Side-chain chemistry at the interface of a minibinder and a DUF1934 protein

The site on this bacterial DUF1934 domain-containing protein poses a problem of mixed chemistry. Its strands and loops place aromatic and aliphatic side chains among acidic ones, so a partner must cover nonpolar surface while accommodating the polar groups nearby. The partner here is a helical minibinder of 82 residues. All structures and outcomes below are model predictions, plausible but unverified by measurement.

Target sequence: MTEDILISVKGFHTLENTEDDQEIEVFSAGKYYFKNGKHYILYEEQAEDSAEIIKSRITLKDGCLEVRKTGPVHSQMTFEQDRKNMSWYNTPFGDLMAGIRVTDMHVTEDENLLAIQVKYQLEVNYEHIADSKIEIRVMAKDSGLFRLD

Starting binder sequence: SKEEEERQRAQNLVDLMMQAREKLRAMKKLSKWAKDTLAQIESLLDEYEKAGGVLKFMKKYKVQVKKAVLNIVYLAFGMKKN

Predicted starting complex, target first:
């Protein structure tokens, strides 16, 4: 994997008792590091309503995926296979307890691609909100694995 | 009791919507997504006040509440809707 990368992050949320699927997509250039058995993926997003920059960090080690965002927003989500992670968040929009129960995690790694798929259940304040999937693809620059949606 | 736990979980979601309403109302500028989320929350909280109890409210509006809560999560964690 090269230090210069392209990253695709796709999120899917299915609401209970509806066919209303929600999809979130990020496609960006970024930086990749591998240190002490840990993958580090760094990229930036522009906040939707401003020129402010969200700094995003994805880490993966030993089946633990962590997504951290800083800047105009502050969040950290932890995804661990067969485990429910509960965290209390003080957010600009209220305080909430988020629960992430990973039901499936699949990692594919080769010279030019790191692909991560996570299926999980999202809870807020102990209530099931959505069944969710996140797909992360990290591609070496100049690899030819780049895909446009 | 199980009913008391269910009521508390339902009340916690209503309380989250109330907090989000107050925070969104206080912001100088709102994105279209944040404005739509505020309108959604306002409509749901009006129905909550008419319902005669949180369990009755949640029984009727569960799906819409979950959608509003998911939108609050999206806004809070900086997620961008496609």
């Amino acid at each position: 994997m090269t230090e210069d990368i392209l990253i695709s992050v796709k999120g899917f949320h299915t609401l209970e008792n509806t066919e209303d699927d929600q999809e979130i997509e990020v496609f960006s250039a970024g930086k990749y590091y591998f240190k002490n058995g840990k993958h580090y993926i760094l990229y930036e997003e522009q906040a939707e309503d401003s020129a402010e920059i969200i700094k995003s960090r994805i880490t993966l080690k030993d089946g633990c995926l962590e997504v951290r965002k800083t800047g105009p927003v502050h969040s950290q989500m932890t995804f661990e296979q067969d485990r429910k992670n509960m965290s209390w968040y003080n957010t600009p929009f209220g305080d909430l307890m988020a629960g992430i129960r990973v039901t499936d995690m699949h990692v594919t790694e080769d010279e030019n691609l790191l692909a991560i798929q996570v299926k999980y259940q999202l809870e807020v304040n102990y209530e099931h909100i959505a069944d969710s999937k996140i797909e992360i693809r990290v591609m070496a620059k100049d690899s030819g694995l780049f895909r446009l949606d | 009791s199980k009913e008391e736990e269910e009521r508390q979980r339902a009340q916690n979601l209503v309380d989250l919507m109330m907090q989000a309403r107050e925070k969104l109302r206080a912001m100088k500028k709102l994105s279209k997504w944040a404005k739509d989320t505020l309108a959604q929350i306002e409509s749901l909280l009006d129905e909550y006040e008419k319902a005669g109890g949180v369990l009755k409210f949640m029984k009727k509006y569960k799906v819409q509440v979950k959608k509003a809560v998911l939108n609050i999560v999206y806004l809070a964690f900086g997620m961008k809707k496609n």

Each round makes one edit to the working design, the best binder so far, and is judged against it.

Round 1 puts lysine in place of Arg9, which lies in the binder's first helix, touching the target's Tyr126 and forming a salt bridge with its Glu127. With lysine, the binder is expected to bind about as tightly. Lys9 touches Glu127 without bridging it, suggesting that the ion pair contributes little.

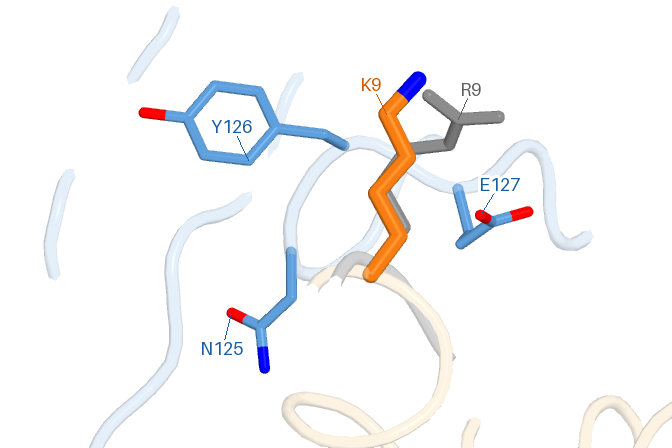
Lysine in place of Arg9 near target Tyr126 and Glu127, with the old side chain gray, the new one orange and target residues blue. In every panel, a dashed line is a polar contact in that particular model; the description keeps to bonds found in a majority of the models.

Round 2 tries histidine in place of the same arginine. Introducing it leaves the predicted affinity essentially unchanged. His9 rests against the target's Tyr126 and gives up Glu127, a loss the interface appears to tolerate.

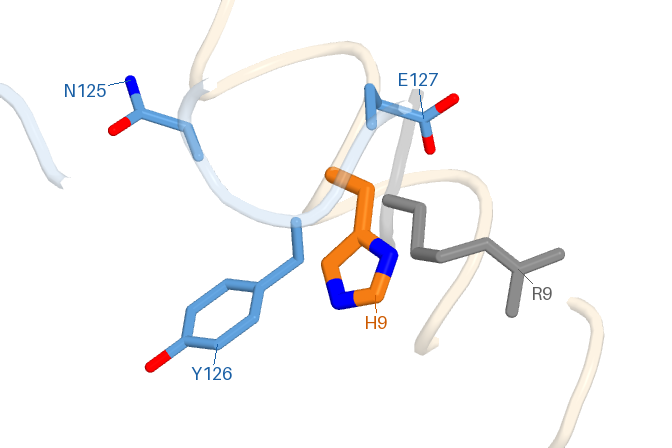
Histidine in place of Arg9, near target Tyr126 and Glu127.

Round 3 places phenylalanine at the binder's Leu24, a first-helix residue lying against the target's Phe93. There is reason to expect binding that is neither stronger nor weaker. Phe24 meets the same ring, so leucine probably supplies enough nonpolar surface already.

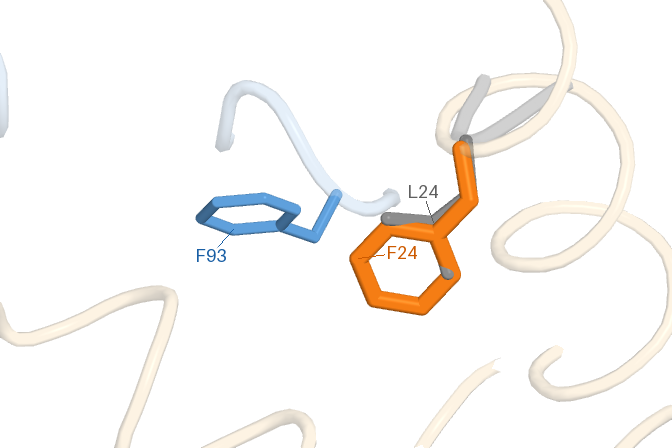
Phenylalanine in place of Leu24, beside target Phe93.

Round 4 introduces arginine in place of Gln19, which reaches from the first helix to touch the target's Gly94 and hydrogen-bond to the backbone of its Asp95. Engagement will likely be preserved. Arg19 bonds to the backbone of both Phe93 and Asp95, perhaps offsetting nonpolar contacts lost by the binder's Leu16 and Met27.

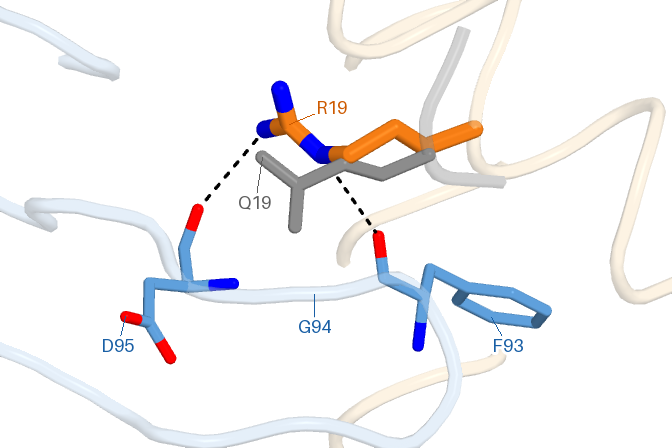
Arginine in place of Gln19, near target Phe93, Gly94 and Asp95.

Round 5 tests asparagine in place of Leu70, a third-helix residue in contact with the target's His13 and Ile129. Predicted affinity falls relative to the working design. Asn70 keeps Ile129 but loses His13, and the binder's Tyr74 and Met79 also shed contacts. A polar amide is probably a poor substitute for leucine between these side chains.

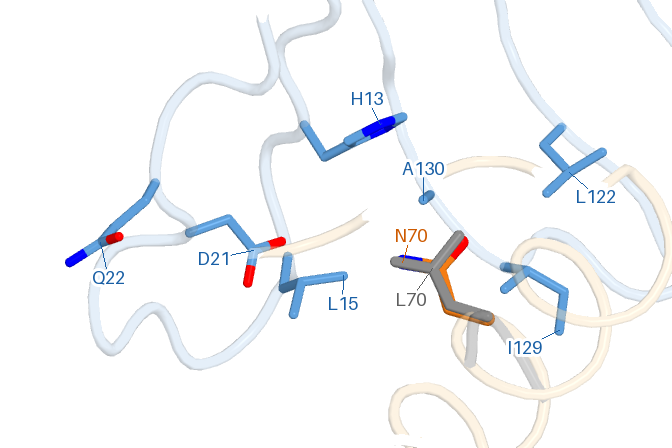
Asparagine in place of Leu70, near target His13, Leu15 and Ile129.

Round 6 puts serine in place of Ala76, which sits in the third helix against the target's Thr91. The binder is expected to hold about as tightly. Ser76 keeps the contact and adds a hydrogen bond to Thr91, which may only repay the cost of taking its hydroxyl out of water.

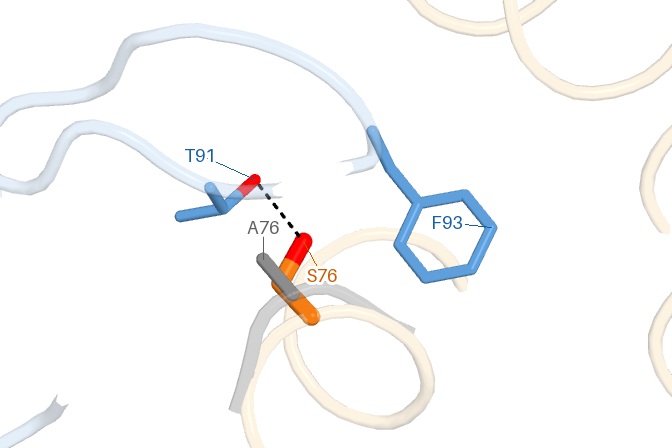
Serine in place of Ala76, near target Thr91 and Phe93.

Round 7 introduces glutamine in place of Leu13, a first-helix residue resting on the target's Glu127. This edit increases the predicted affinity and enters the working design. Gln13 still touches Glu127 and also hydrogen-bonds to the backbone of the target's Val124. The amide seems better suited to these polar surroundings than leucine, which cannot make such a bond.

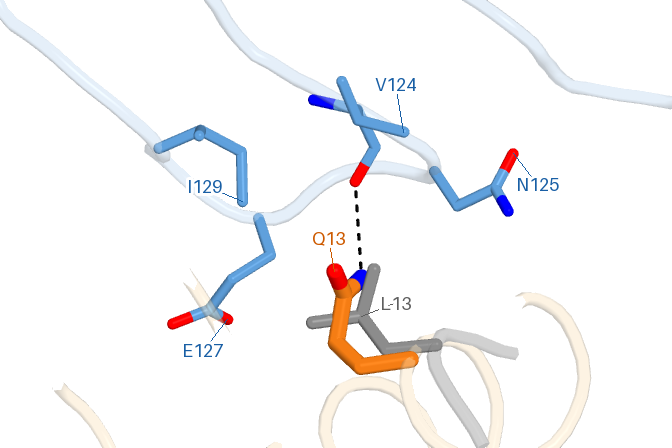
Glutamine in place of Leu13, near target Val124 and Glu127.

Round 8 tries glutamate in place of the binder's Arg9, still touching the target's Tyr126 and paired with its Glu127. There is reason to expect weaker binding. Glu9 loses the tyrosine contact and brings a negative charge close to Glu127. Since lysine and histidine are tolerated without the salt bridge, repulsion is the likelier cause.

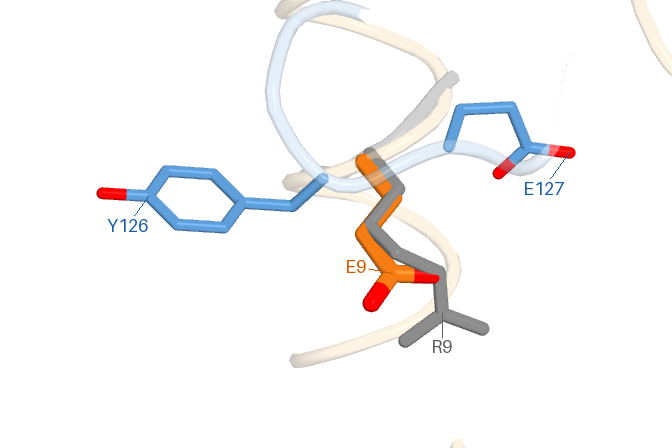
Glutamate in place of Arg9, near target Tyr126 and Glu127.

Round 9 places serine at Ala20, in the first helix, where the methyl group only grazes the target's Phe93. Engagement will likely be enhanced, and the edit is carried forward. Ser20 hydrogen-bonds to the backbone of Phe93, while the binder's Leu16 gains contact with Gly94 and its Gln19 engages Asp95 more fully. The small hydroxyl may settle the helix against this stretch of the target.

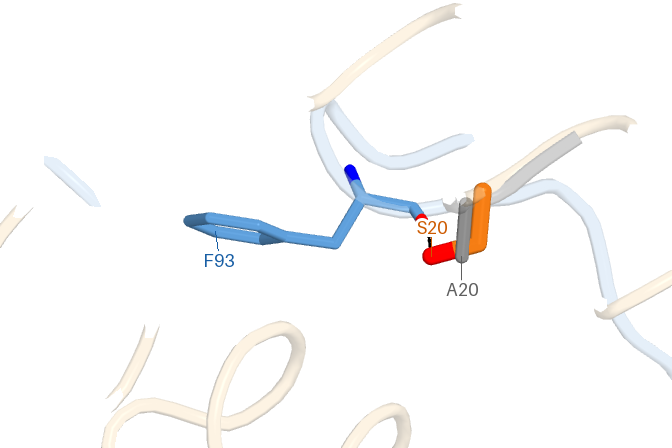
Serine in place of Ala20, beside target Phe93.

Round 10 tests alanine in place of Tyr74, a third-helix residue that hydrogen-bonds to the target's His13 and Gln22 and touches its Ile24. Predicted affinity roughly matches that of the working design. Ala74 makes no lasting contact with the target. New interactions at the binder's Ile72 and Asn82 may compensate, but the contacts do not clearly explain this tolerance.

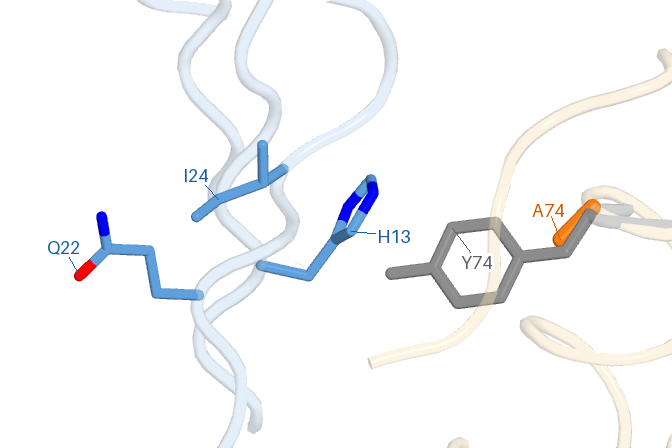
Alanine in place of Tyr74, near target His13, Gln22 and Ile24.

Round 11 puts valine in place of Lys23, which extends from the first helix along the target's Pro92, Phe93 and Gly94. With valine, the binder is expected to bind far less tightly. Val23 keeps Pro92 and Phe93 but loses Gly94, and the binder's Gln19 loses its hydrogen bonds to Asp95. A short, branched side chain, also less favorable in a helix, probably unsettles the whole patch.

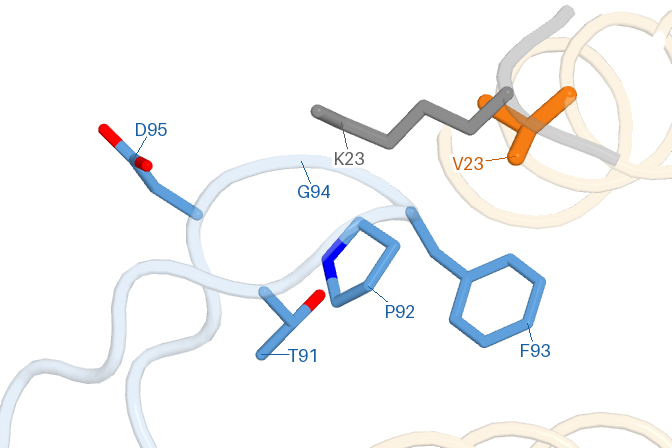
Valine in place of Lys23, near target Pro92, Phe93 and Gly94.

Round 12 introduces isoleucine in place of Gly78, in the loop after the third helix, where the backbone hydrogen-bonds to the target's Lys69. The edit decreases the predicted affinity. Ile78 reaches the target's Glu45 and Ile54, but the Lys69 bond disappears, as does the salt bridge from the binder's Lys62 to the target's Glu16. The added bulk may shift the loop and the binder with it.

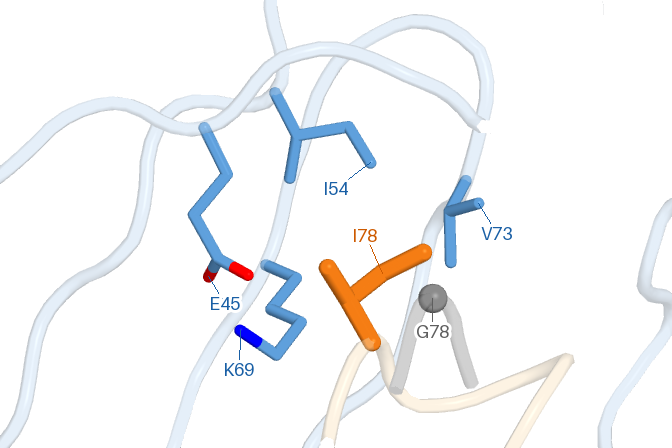
Isoleucine in place of Gly78, near target Glu45, Ile54 and Lys69.

Round 13 tries tyrosine in place of Asn12, a first-helix residue that just brushes the target's Asn125. There is reason to expect little change in binding. Tyr12 lies against both Asn125 and Tyr126, yet covering more of this loop seems to add little.

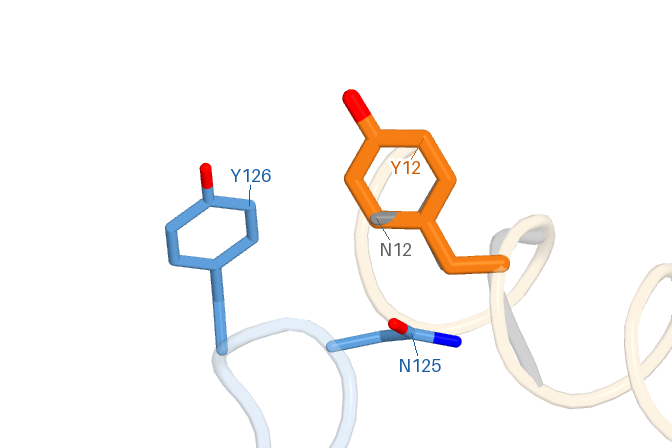
Tyrosine in place of Asn12, near target Asn125 and Tyr126.

Round 14 places glutamine at Trp33, a second-helix residue leaning on the target's Glu48. Engagement will likely be enhanced, and the working design takes up the edit. The backbone of Gln33 hydrogen-bonds to Glu48, and farther away the backbone of the binder's Phe77 gains a bond to the target's Lys69. Neither bond uses the new side chain, so removing the bulky indole may matter more than adding the amide.

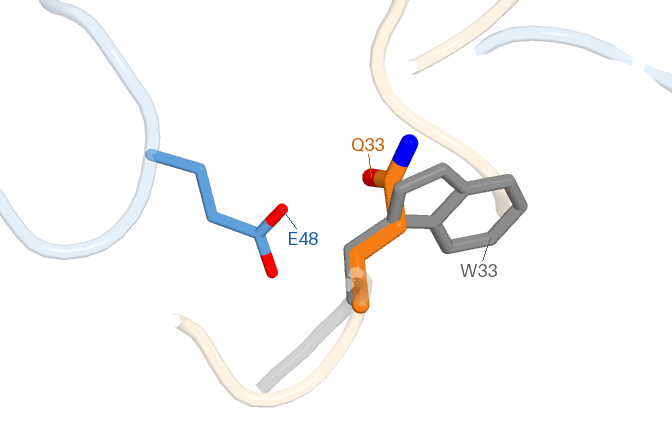
Glutamine in place of Trp33, beside target Glu48.

Round 15 tests lysine in place of the binder's Gln19, which now touches the target's Gly94 and Asp95 and hydrogen-bonds to the latter's side chain and backbone. Predicted affinity drops below that of the working design. Lys19 scarcely reaches Gly94, and the binder's Lys23 loses contact with Phe93 and Gly94. Because arginine is tolerated earlier, lost contact is a likelier cause than positive charge.

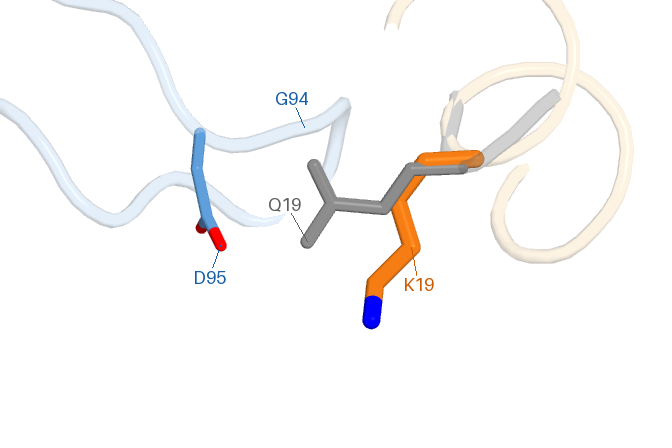
Lysine in place of Gln19, near target Gly94 and Asp95.

Round 16 puts leucine in place of the binder's Arg9, the neighbor of the target's Tyr126 and salt-bridge partner of its Glu127. The binder is expected to bind about as tightly. Leu9 touches only the tyrosine, further evidence that positive charge is optional here.

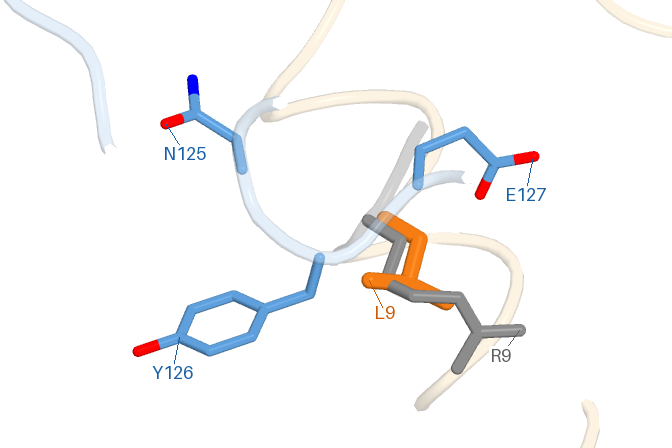
Leucine in place of Arg9, near target Tyr126 and Glu127.

Round 17 introduces methionine in place of the binder's Gln19, with its contact to the target's Gly94 and hydrogen bonds to Asp95. Predicted affinity is essentially unchanged. Met19 lies against both residues without hydrogen bonding. Close contact or backbone bonding thus seems sufficient here: methionine offers the first, arginine the second and lysine neither.

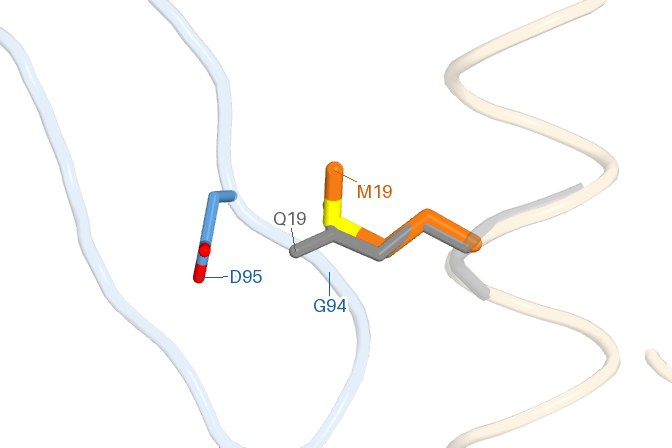
Methionine in place of Gln19, near target Gly94 and Asp95.

The best design overall carries Gln13, Ser20 and Gln33. It is predicted to bind far better than the starting binder, and its interface is modelled with confidence.

Final binder sequence: SKEEEERQRAQNQVDLMMQSREKLRAMKKLSKQAKDTLAQIESLLDEYEKAGGVLKFMKKYKVQVKKAVLNIVYLAFGMKKN

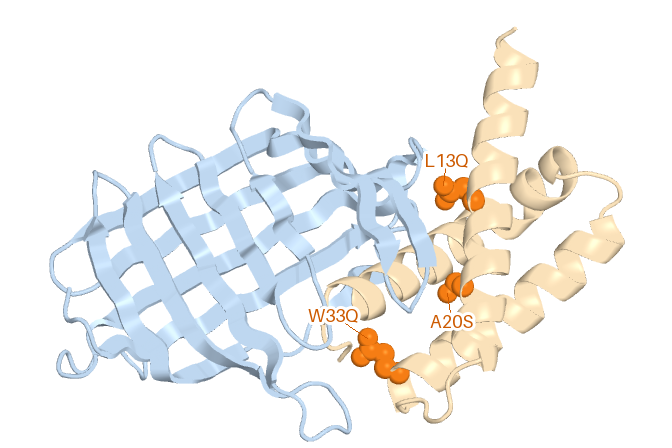
The final complex, with the target pale blue, the binder pale orange and side chains that differ from the start as orange spheres.

The predictions favor a binder whose first helix follows the target from Pro92 to Asp95. This calls for lysine's long side chain at binder position 23, a small hydrogen-bonding serine at 20, leucine or phenylalanine at 24, and a residue at 19 that stays engaged, such as glutamine, methionine or arginine. Elsewhere they favor glutamine at 13 to reach the target's Val124 backbone, leucine at 70 against its His13, glycine at 78 by its Lys69, and glutamine over tryptophan at 33 beside its Glu48.

Binder positions 12, 74 and 76 accept the alternatives tried, and position 9 accepts basic or neutral residues. The models argue against an acid at 9, lysine at 19, asparagine at 70, bulky isoleucine at 78 and, most strongly, short, branched valine at 23.